Biochemist: The target is shikimate kinase from Treponema sp., and the binder is an 85-residue minibinder.

Target sequence: MALNKSIILVGIKHSGKTTQGRALAAKYNCEFYDTDDVIQELMGKSPREIYNTEGKDSFLGAEKLACQHLKSILESKPVIVATGGGICENEEAVRHLATNSIFVYLNVDEKTAADRIVREAKTDGNNNITDQSSLPSYIAKKNPATIDDVRAYFHNFYEERTKKYSMLADITINPGSLGPSKVTAEIVNKVQK

Starting design: MSEEERERFGVPPEVLARAYAEDKDDEVAFSSVKLKLAARGELAIEVLKEAARRQEDPRLRERLERSVERAERAYREAQAREARQ

Here is the predicted structure of the unmutated complex.
Amino acid sequence: MALNKSIILVGIKHSGKTTQGRALAAKYNCEFYDTDDVIQELMGKSPREIYNTEGKDSFLGAEKLACQHLKSILESKPVIVATGGGICENEEAVRHLATNSIFVYLNVDEKTAADRIVREAKTDGNNNITDQSSLPSYIAKKNPATIDDVRAYFHNFYEERTKKYSMLADITINPGSLGPSKVTAEIVNKVQK
Amino acid sequence: MSEEERERFGVPPEVLARAYAEDKDDEVAFSSVKLKLAARGELAIEVLKEAARRQEDPRLRERLERSVERAERAYREAQAREARQ
Repeated sequence: MALNKSIILVGIKHSGKTTQGRALAAKYNCEFYDTDDVIQELMGKSPREIYNTEGKDSFLGAEKLACQHLKSILESKPVIVATGGGICENEEAVRHLATNSIFVYLNVDEKTAADRIVREAKTDGNNNITDQSSLPSYIAKKNPATIDDVRAYFHNFYEERTKKYSMLADITINPGSLGPSKVTAEIVNKVQK
Repeated sequence: MSEEERERFGVPPEVLARAYAEDKDDEVAFSSVKLKLAARGELAIEVLKEAARRQEDPRLRERLERSVERAERAYREAQAREARQ
């Protein structure tokens, strides 16, 4: 089975991009890259460190440079790339990743994604949040008091990201209740078309 | 969406029209077009034109048509910048 164009996986955090990316790379016998790992290799700092200590513009610049580095690879051979959950906010990075590639959106439904966040949240065993650092940063910065607040803040975030990723993607995958191997098979089937 | 439409447009025109219908602020709605324009250039414009053509609501169609003009201008400006490098 040969891969003609690189596959760029996009979607919100916890949409399974890394899991699917590794599975696809194994299936196609090609290399796998994660843009966050490339950022760390080039900059010597994690994406979180860059964002927290240098700010959003520095992070977007680092992400752009990482994707520019990947462009050289995309020009030479098909590979699998998993992107950061916020790549849709970085038009310059996306332009580089578009090189000889198709964008595949892993569209995990809102309830499933929100349940994953809520399951990892630190609470008093009830509805009250006890540790803001247990939440994704885009929610934590709003200081939610309750799980209901977390779900409400996530709803707005999810709607914004879904619109952008649905537009960006050449192929949209709706995992639903499918197990990981069936999701991989669906990606392969749609890419071959 | 048919196989032919996917091959021609890359993204369903109805997805783009839905984004405009759901967001009354044209700048918010256009942000997704900018992203696709960065990725696919002329294809993004073709999808937007088809979305406008299919739209029965004349107010939404007019919004989409204005967005076509905006996207064409942005694309020409990007092409001009690259030519000067």

How does this design sit on the target?

Structural biologist: Every structure and outcome here is computed, not measured. Helix 3 of the binder supplies most of the interface. Its L35 nestles among the target's C88, E91, V94, K164 and L168, while binder V11, L16 and S32 gather around target M167. Salt bridges flank this patch, joining binder K34 to target E91, binder D23 to target K163, and binder K36 and R40 to target D170.

Biochemist: Would S32L count as an affinity-maturing mutation?

Structural biologist: Yes, predicted affinity improves. The serine in helix 3 touches only target M167, whereas leucine also lies against K163 and K164. It probably buries more nonpolar surface along the methionine and the lysines' hydrocarbon stems. This variant becomes the baseline, the design to build on and compare against.

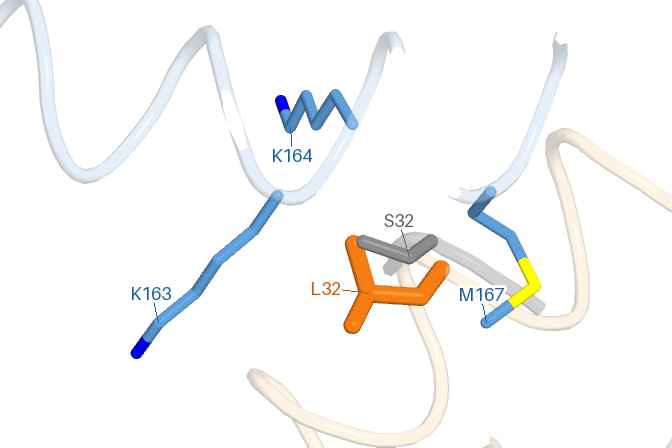
S32L beside target K163, K164 and M167, with the old side chain gray, the new one orange and target residues blue. Dashes in these pictures mark polar contacts in a single prediction; the text counts only contacts that most of the models share.

Biochemist: Does A39Y improve binding?

Structural biologist: No, predicted binding is far worse. In the baseline, this helix 3 alanine rests against target F103; with tyrosine, the binder has no reliable placement. A ring may simply not fit where a methyl group does. A39 stays.

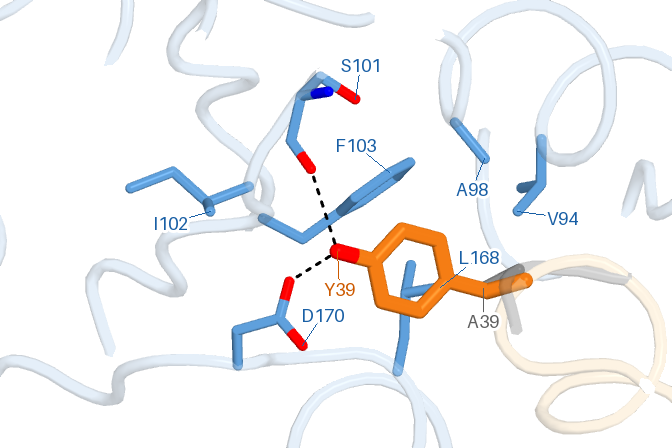
A39Y with target V94, A98, F103, L168 and D170.

Biochemist: Is binding worse or better with K34Y and A39L together?

Structural biologist: Much worse, by prediction, so neither is kept. No trustworthy complex emerges. Tyrosine cannot reproduce K34's salt bridge to target E91, and leucine may crowd target F103, but their effects can't be separated.

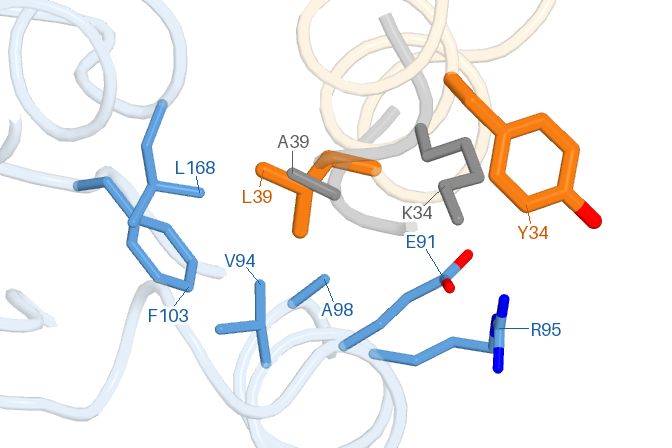
K34Y and A39L with target E91, V94, R95 and F103.

Biochemist: Do F9Y and A78F weaken the interaction?

Structural biologist: No, the modelled interaction tightens, and both join the baseline. Position 9, in helix 1, makes no lasting target contact with either side chain. In helix 5, F78 reaches target R95, which alanine does not. Target K163 also switches its salt bridge from binder D23 to E22. A ring lying against arginine is a plausible source of the gain, though neither mutation is tested alone.

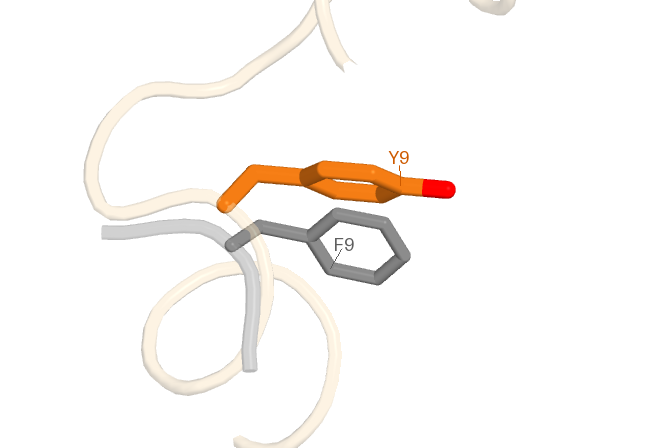
F9Y, with no target residue near enough to draw.

Biochemist: Where does E22L with A38R belong: stronger binder, weaker binder or no change?

Structural biologist: A much weaker binder, as predicted, so the baseline stands. Leucine in helix 2 gives up E22's salt bridge to target K163, although binder D23 takes over. In helix 3, A38 sits against target E91 and V94. Arginine there pairs with target E92 but approaches the positive R95, which loses its contact with binder F78. Repulsion and crowding may outweigh the new salt bridge.

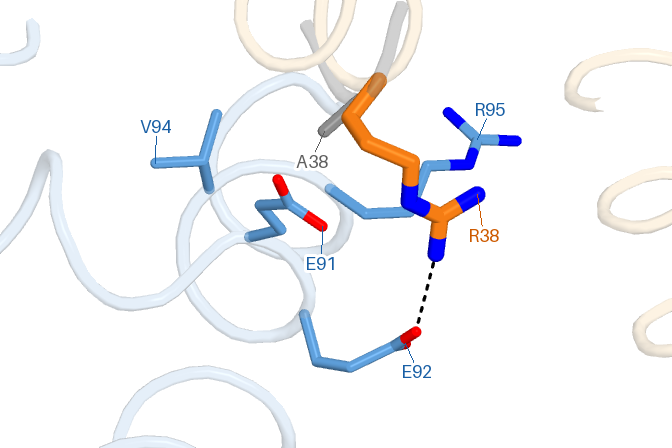
A38R with target E91, E92, V94 and R95.

Biochemist: Should I prioritize L37Q when choosing binders to make?

Structural biologist: No, expected binding falls sharply, and no dependable pose is found. L37, in helix 3, only grazes target R95, so its contacts don't explain this. Perhaps the leucine, which stays, supports the binder's own fold.

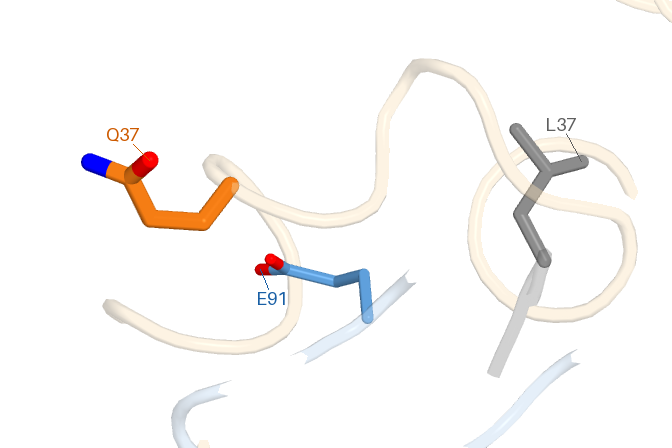
L37Q near target E91, with the variant superimposed on the baseline's pose.

Biochemist: Would E22H with R40T mature affinity?

Structural biologist: No, computed affinity erodes badly, and both are dropped. In the baseline, E22 pairs with target K163, while R40 in helix 3 bridges to target D170, leans on F103 and hydrogen-bonds to the S101 backbone. The variant sits differently, with neither new residue holding a contact. Threonine lacks arginine's reach and charge, though the histidine may share the blame.

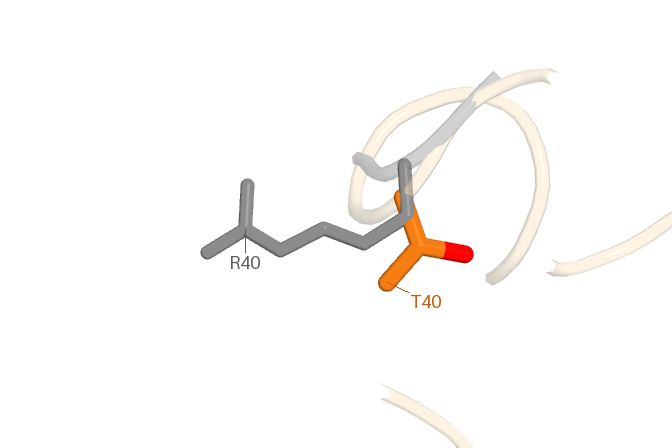
R40T, with the baseline binder overlaid on the variant's pose and no target residue within drawing range.

Biochemist: Do V47A and R81V improve binding?

Structural biologist: Yes, they are predicted to, and both enter the baseline. Position 47, in helix 4, has no persistent target contact before or after. In helix 5, R81 bridges to target E92, which valine merely brushes, so the local contacts don't account for the gain. The interface may settle better overall: binder V15 replaces V11 against target M167, binder D23 replaces E22 at target K163, and binder K36 hydrogen-bonds to the backbone of target L168, although binder R40 leaves target F103.

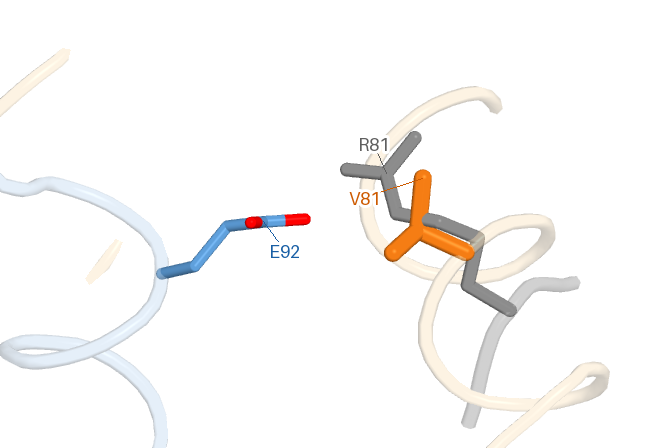
R81V beside target E92.

Biochemist: Is binding worse or better with K34M?

Structural biologist: Worse, in the prediction, so K34 stays. Methionine still lies against target E91 but cannot form lysine's salt bridge, and binder K36 loses its bridge to target D170. A new contact between binder A38 and target V94 apparently doesn't compensate. This suggests that position 34 needs charge as well as length.

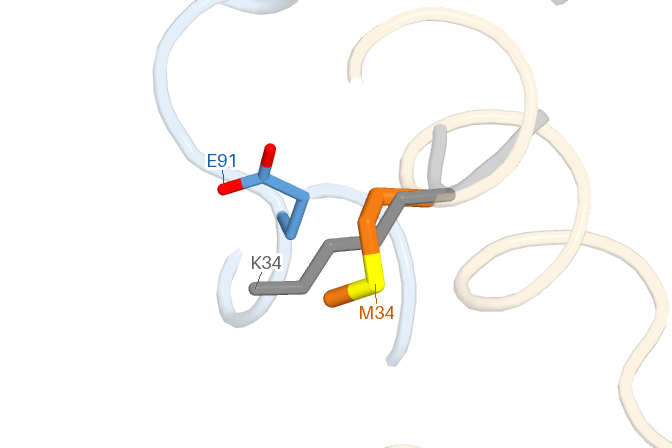
K34M beside target E91.

Biochemist: Do S31R and A38E weaken the interaction?

Structural biologist: Yes, the modelled interaction weakens greatly, and neither is retained. In baseline helix 3, S31 skims target K164 and A38 meets target E91. The variant docks differently: R31 reaches target A98, F103, L168 and D170, while E38 lands on target K163, K164 and M167. Glutamate might be repelled by target E91 in the old arrangement, but this pair can't establish that.

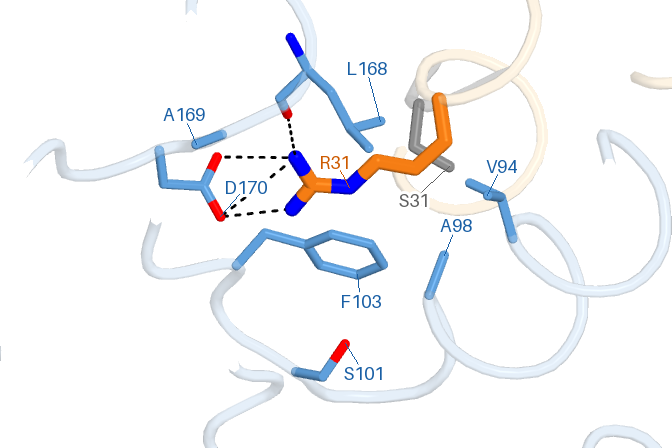
S31R with target A98, F103, L168 and D170, the baseline binder overlaid on the variant's pose.

Biochemist: How would you classify L32F with K36E: stronger, weaker or unchanged?

Structural biologist: Far weaker in predicted binding, so the baseline holds. The binder shifts, taking position 32 from target K163, K164 and M167 over to E91 and R95. Binder K36 normally bridges to target D170 and donates hydrogen bonds to the M167 and L168 backbone. Glutamate can do neither, and ends up near the like-charged target E91. The bulkier phenylalanine could also contribute.

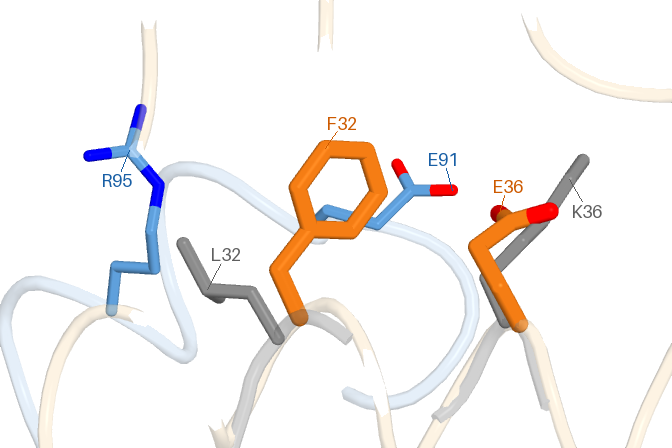
L32F and K36E with target E91 and R95, the baseline binder overlaid on the variant's pose.

Biochemist: Is S31R alone worth prioritizing?

Structural biologist: No, predicted binding drops steeply, so S31 remains. The binder again moves. In place of serine's glancing contact with target K164, arginine lies on A98 and F103, bonds to the L168 backbone and pairs with D170. S31R is therefore disruptive even without A38E, possibly because it competes for the site that binder K36 and R40 use. A residue can gain contacts while the whole design suffers.

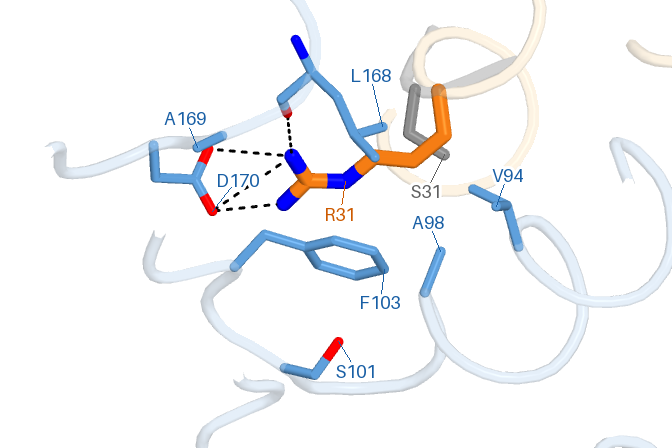
S31R alone near target V94, A98, F103 and D170, the baseline binder overlaid on the variant's pose.

Biochemist: Would K36V with A38K be affinity-maturing?

Structural biologist: No, expected affinity erodes severely, and both are discarded. K36's hold on target M167, L168 and D170 disappears, as does A38's contact with target E91. In a different pose, V36 only brushes target M43 and L65, and K38 hardly reaches target E54. Removing an anchoring lysine, adding bulk and charge at 38, or both could be responsible.

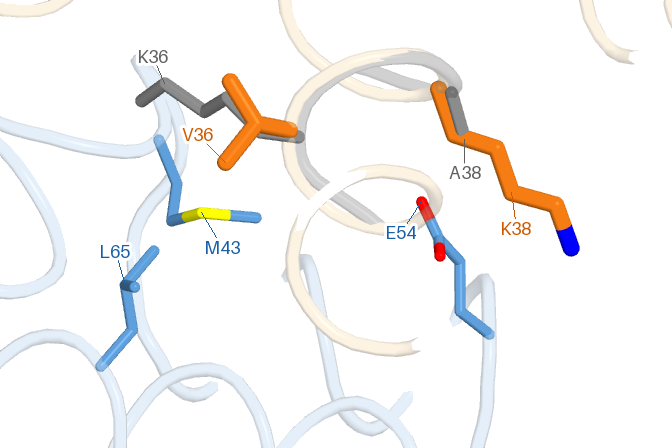
K36V and A38K with target M43, E54 and L65, the baseline binder overlaid on the variant's pose.

Biochemist: Does A38S with Y75L improve binding?

Structural biologist: No, computed binding is much worse, leaving the baseline as it is. Serine keeps alanine's contact with target E91, while leucine in helix 5 loses tyrosine's faint touch on target R95. Binder R6 gains a hydrogen bond to the backbone of target K193, but binder L35 and F78 lose target V94 and E91, respectively. Looser central packing may explain the drop, with either mutation a possible cause.

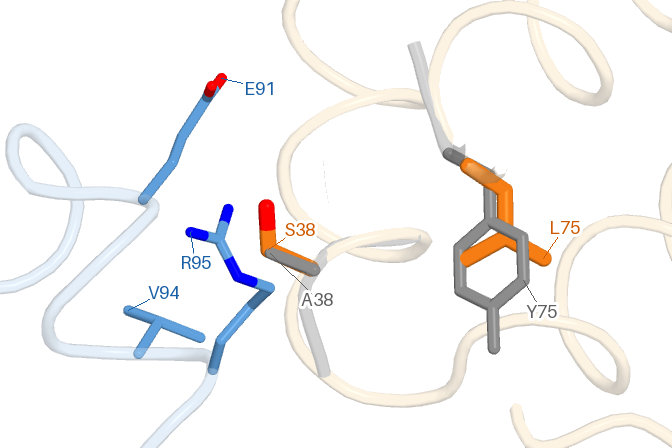
A38S and Y75L with target E91, V94 and R95.

Biochemist: Is binding worse or better with L16F and L35Y?

Structural biologist: It is predicted to be far worse, with no credible docking, so both leucines stay. L16, in helix 2, rests on target M167, and L35 fits among target C88, V94, K164 and L168. Aromatic rings may be too large for these sites, and tyrosine would bring a hydroxyl into largely nonpolar surroundings.

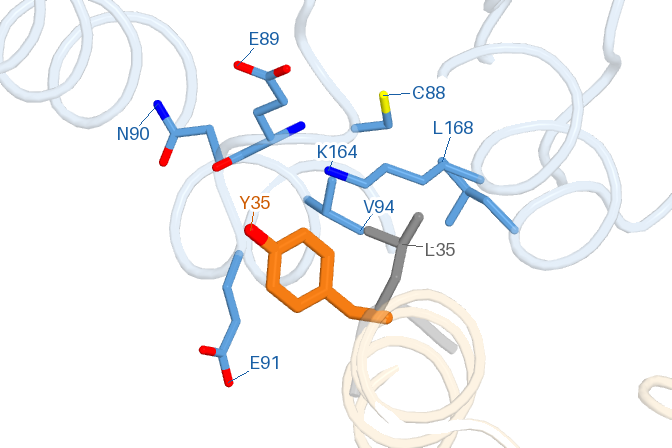
L35Y with target C88, E91, V94, K164 and L168.

Biochemist: Do A39F and Q85E weaken the interaction?

Structural biologist: Yes, the predicted interaction is far weaker, without a convincing pose, and neither is adopted. A39 faces target F103, while the binder's terminal Q85 only skirts target K64, Q68, E92 and H96. Crowding at 39 would agree with the tyrosine and leucine variants, though added negative charge near target E92 may also hurt.

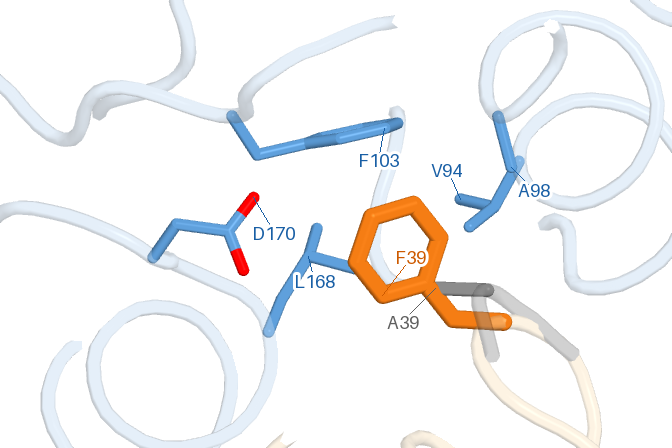
A39F with target V94, A98, F103, L168 and D170.

Biochemist: Which design ranks best overall?

Structural biologist: The one carrying F9Y, S32L, V47A, A78F and R81V. Its predicted binding is far better than the starting design's, and its interface is modelled with confidence.

Final sequence: MSEEERERYGVPPEVLARAYAEDKDDEVAFSLVKLKLAARGELAIEALKEAARRQEDPRLRERLERSVERAERAYREFQAVEARQ

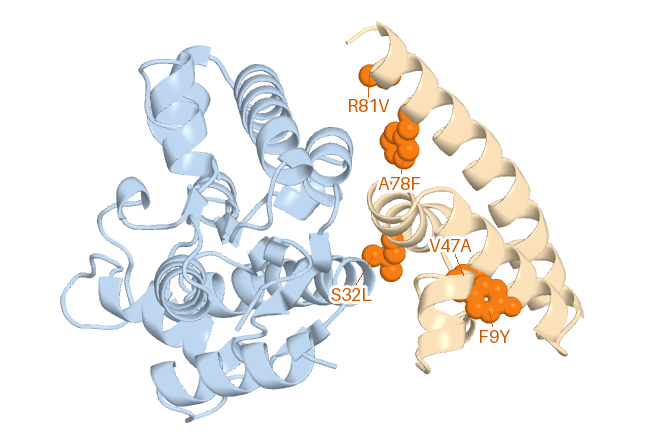
The whole final complex, with the target pale blue, the binder pale orange and side chains that differ from the start as orange spheres.

Biochemist: So what does this target want from a binder?

Structural biologist: The predictions favor an aliphatic center bordered by complementary charges. Binder L35 fills the patch around target C88, V94 and L168, while binder V15, L16 and L32 cover target M167. Leucine at 32 is the only gain traced to a single mutation. Around these, the favored design pairs binder K34 with target E91, binder K36 and R40 with target D170 and nearby backbone, and binder D23 with target K163. From helix 5, F78 lies against target E91 and R95, and binder E82 pairs with that arginine.

The predictions also favor keeping alanine at binder positions 38 and 39, serine at 31 and leucine at 37. They argue against bulk at 39, arginine at 31, glutamine at 37 and losing the charge at 34. On the less direct evidence of paired mutations, they also discourage replacing the interface leucines with aromatic rings or giving up the long, positive side chains at 36 and 40.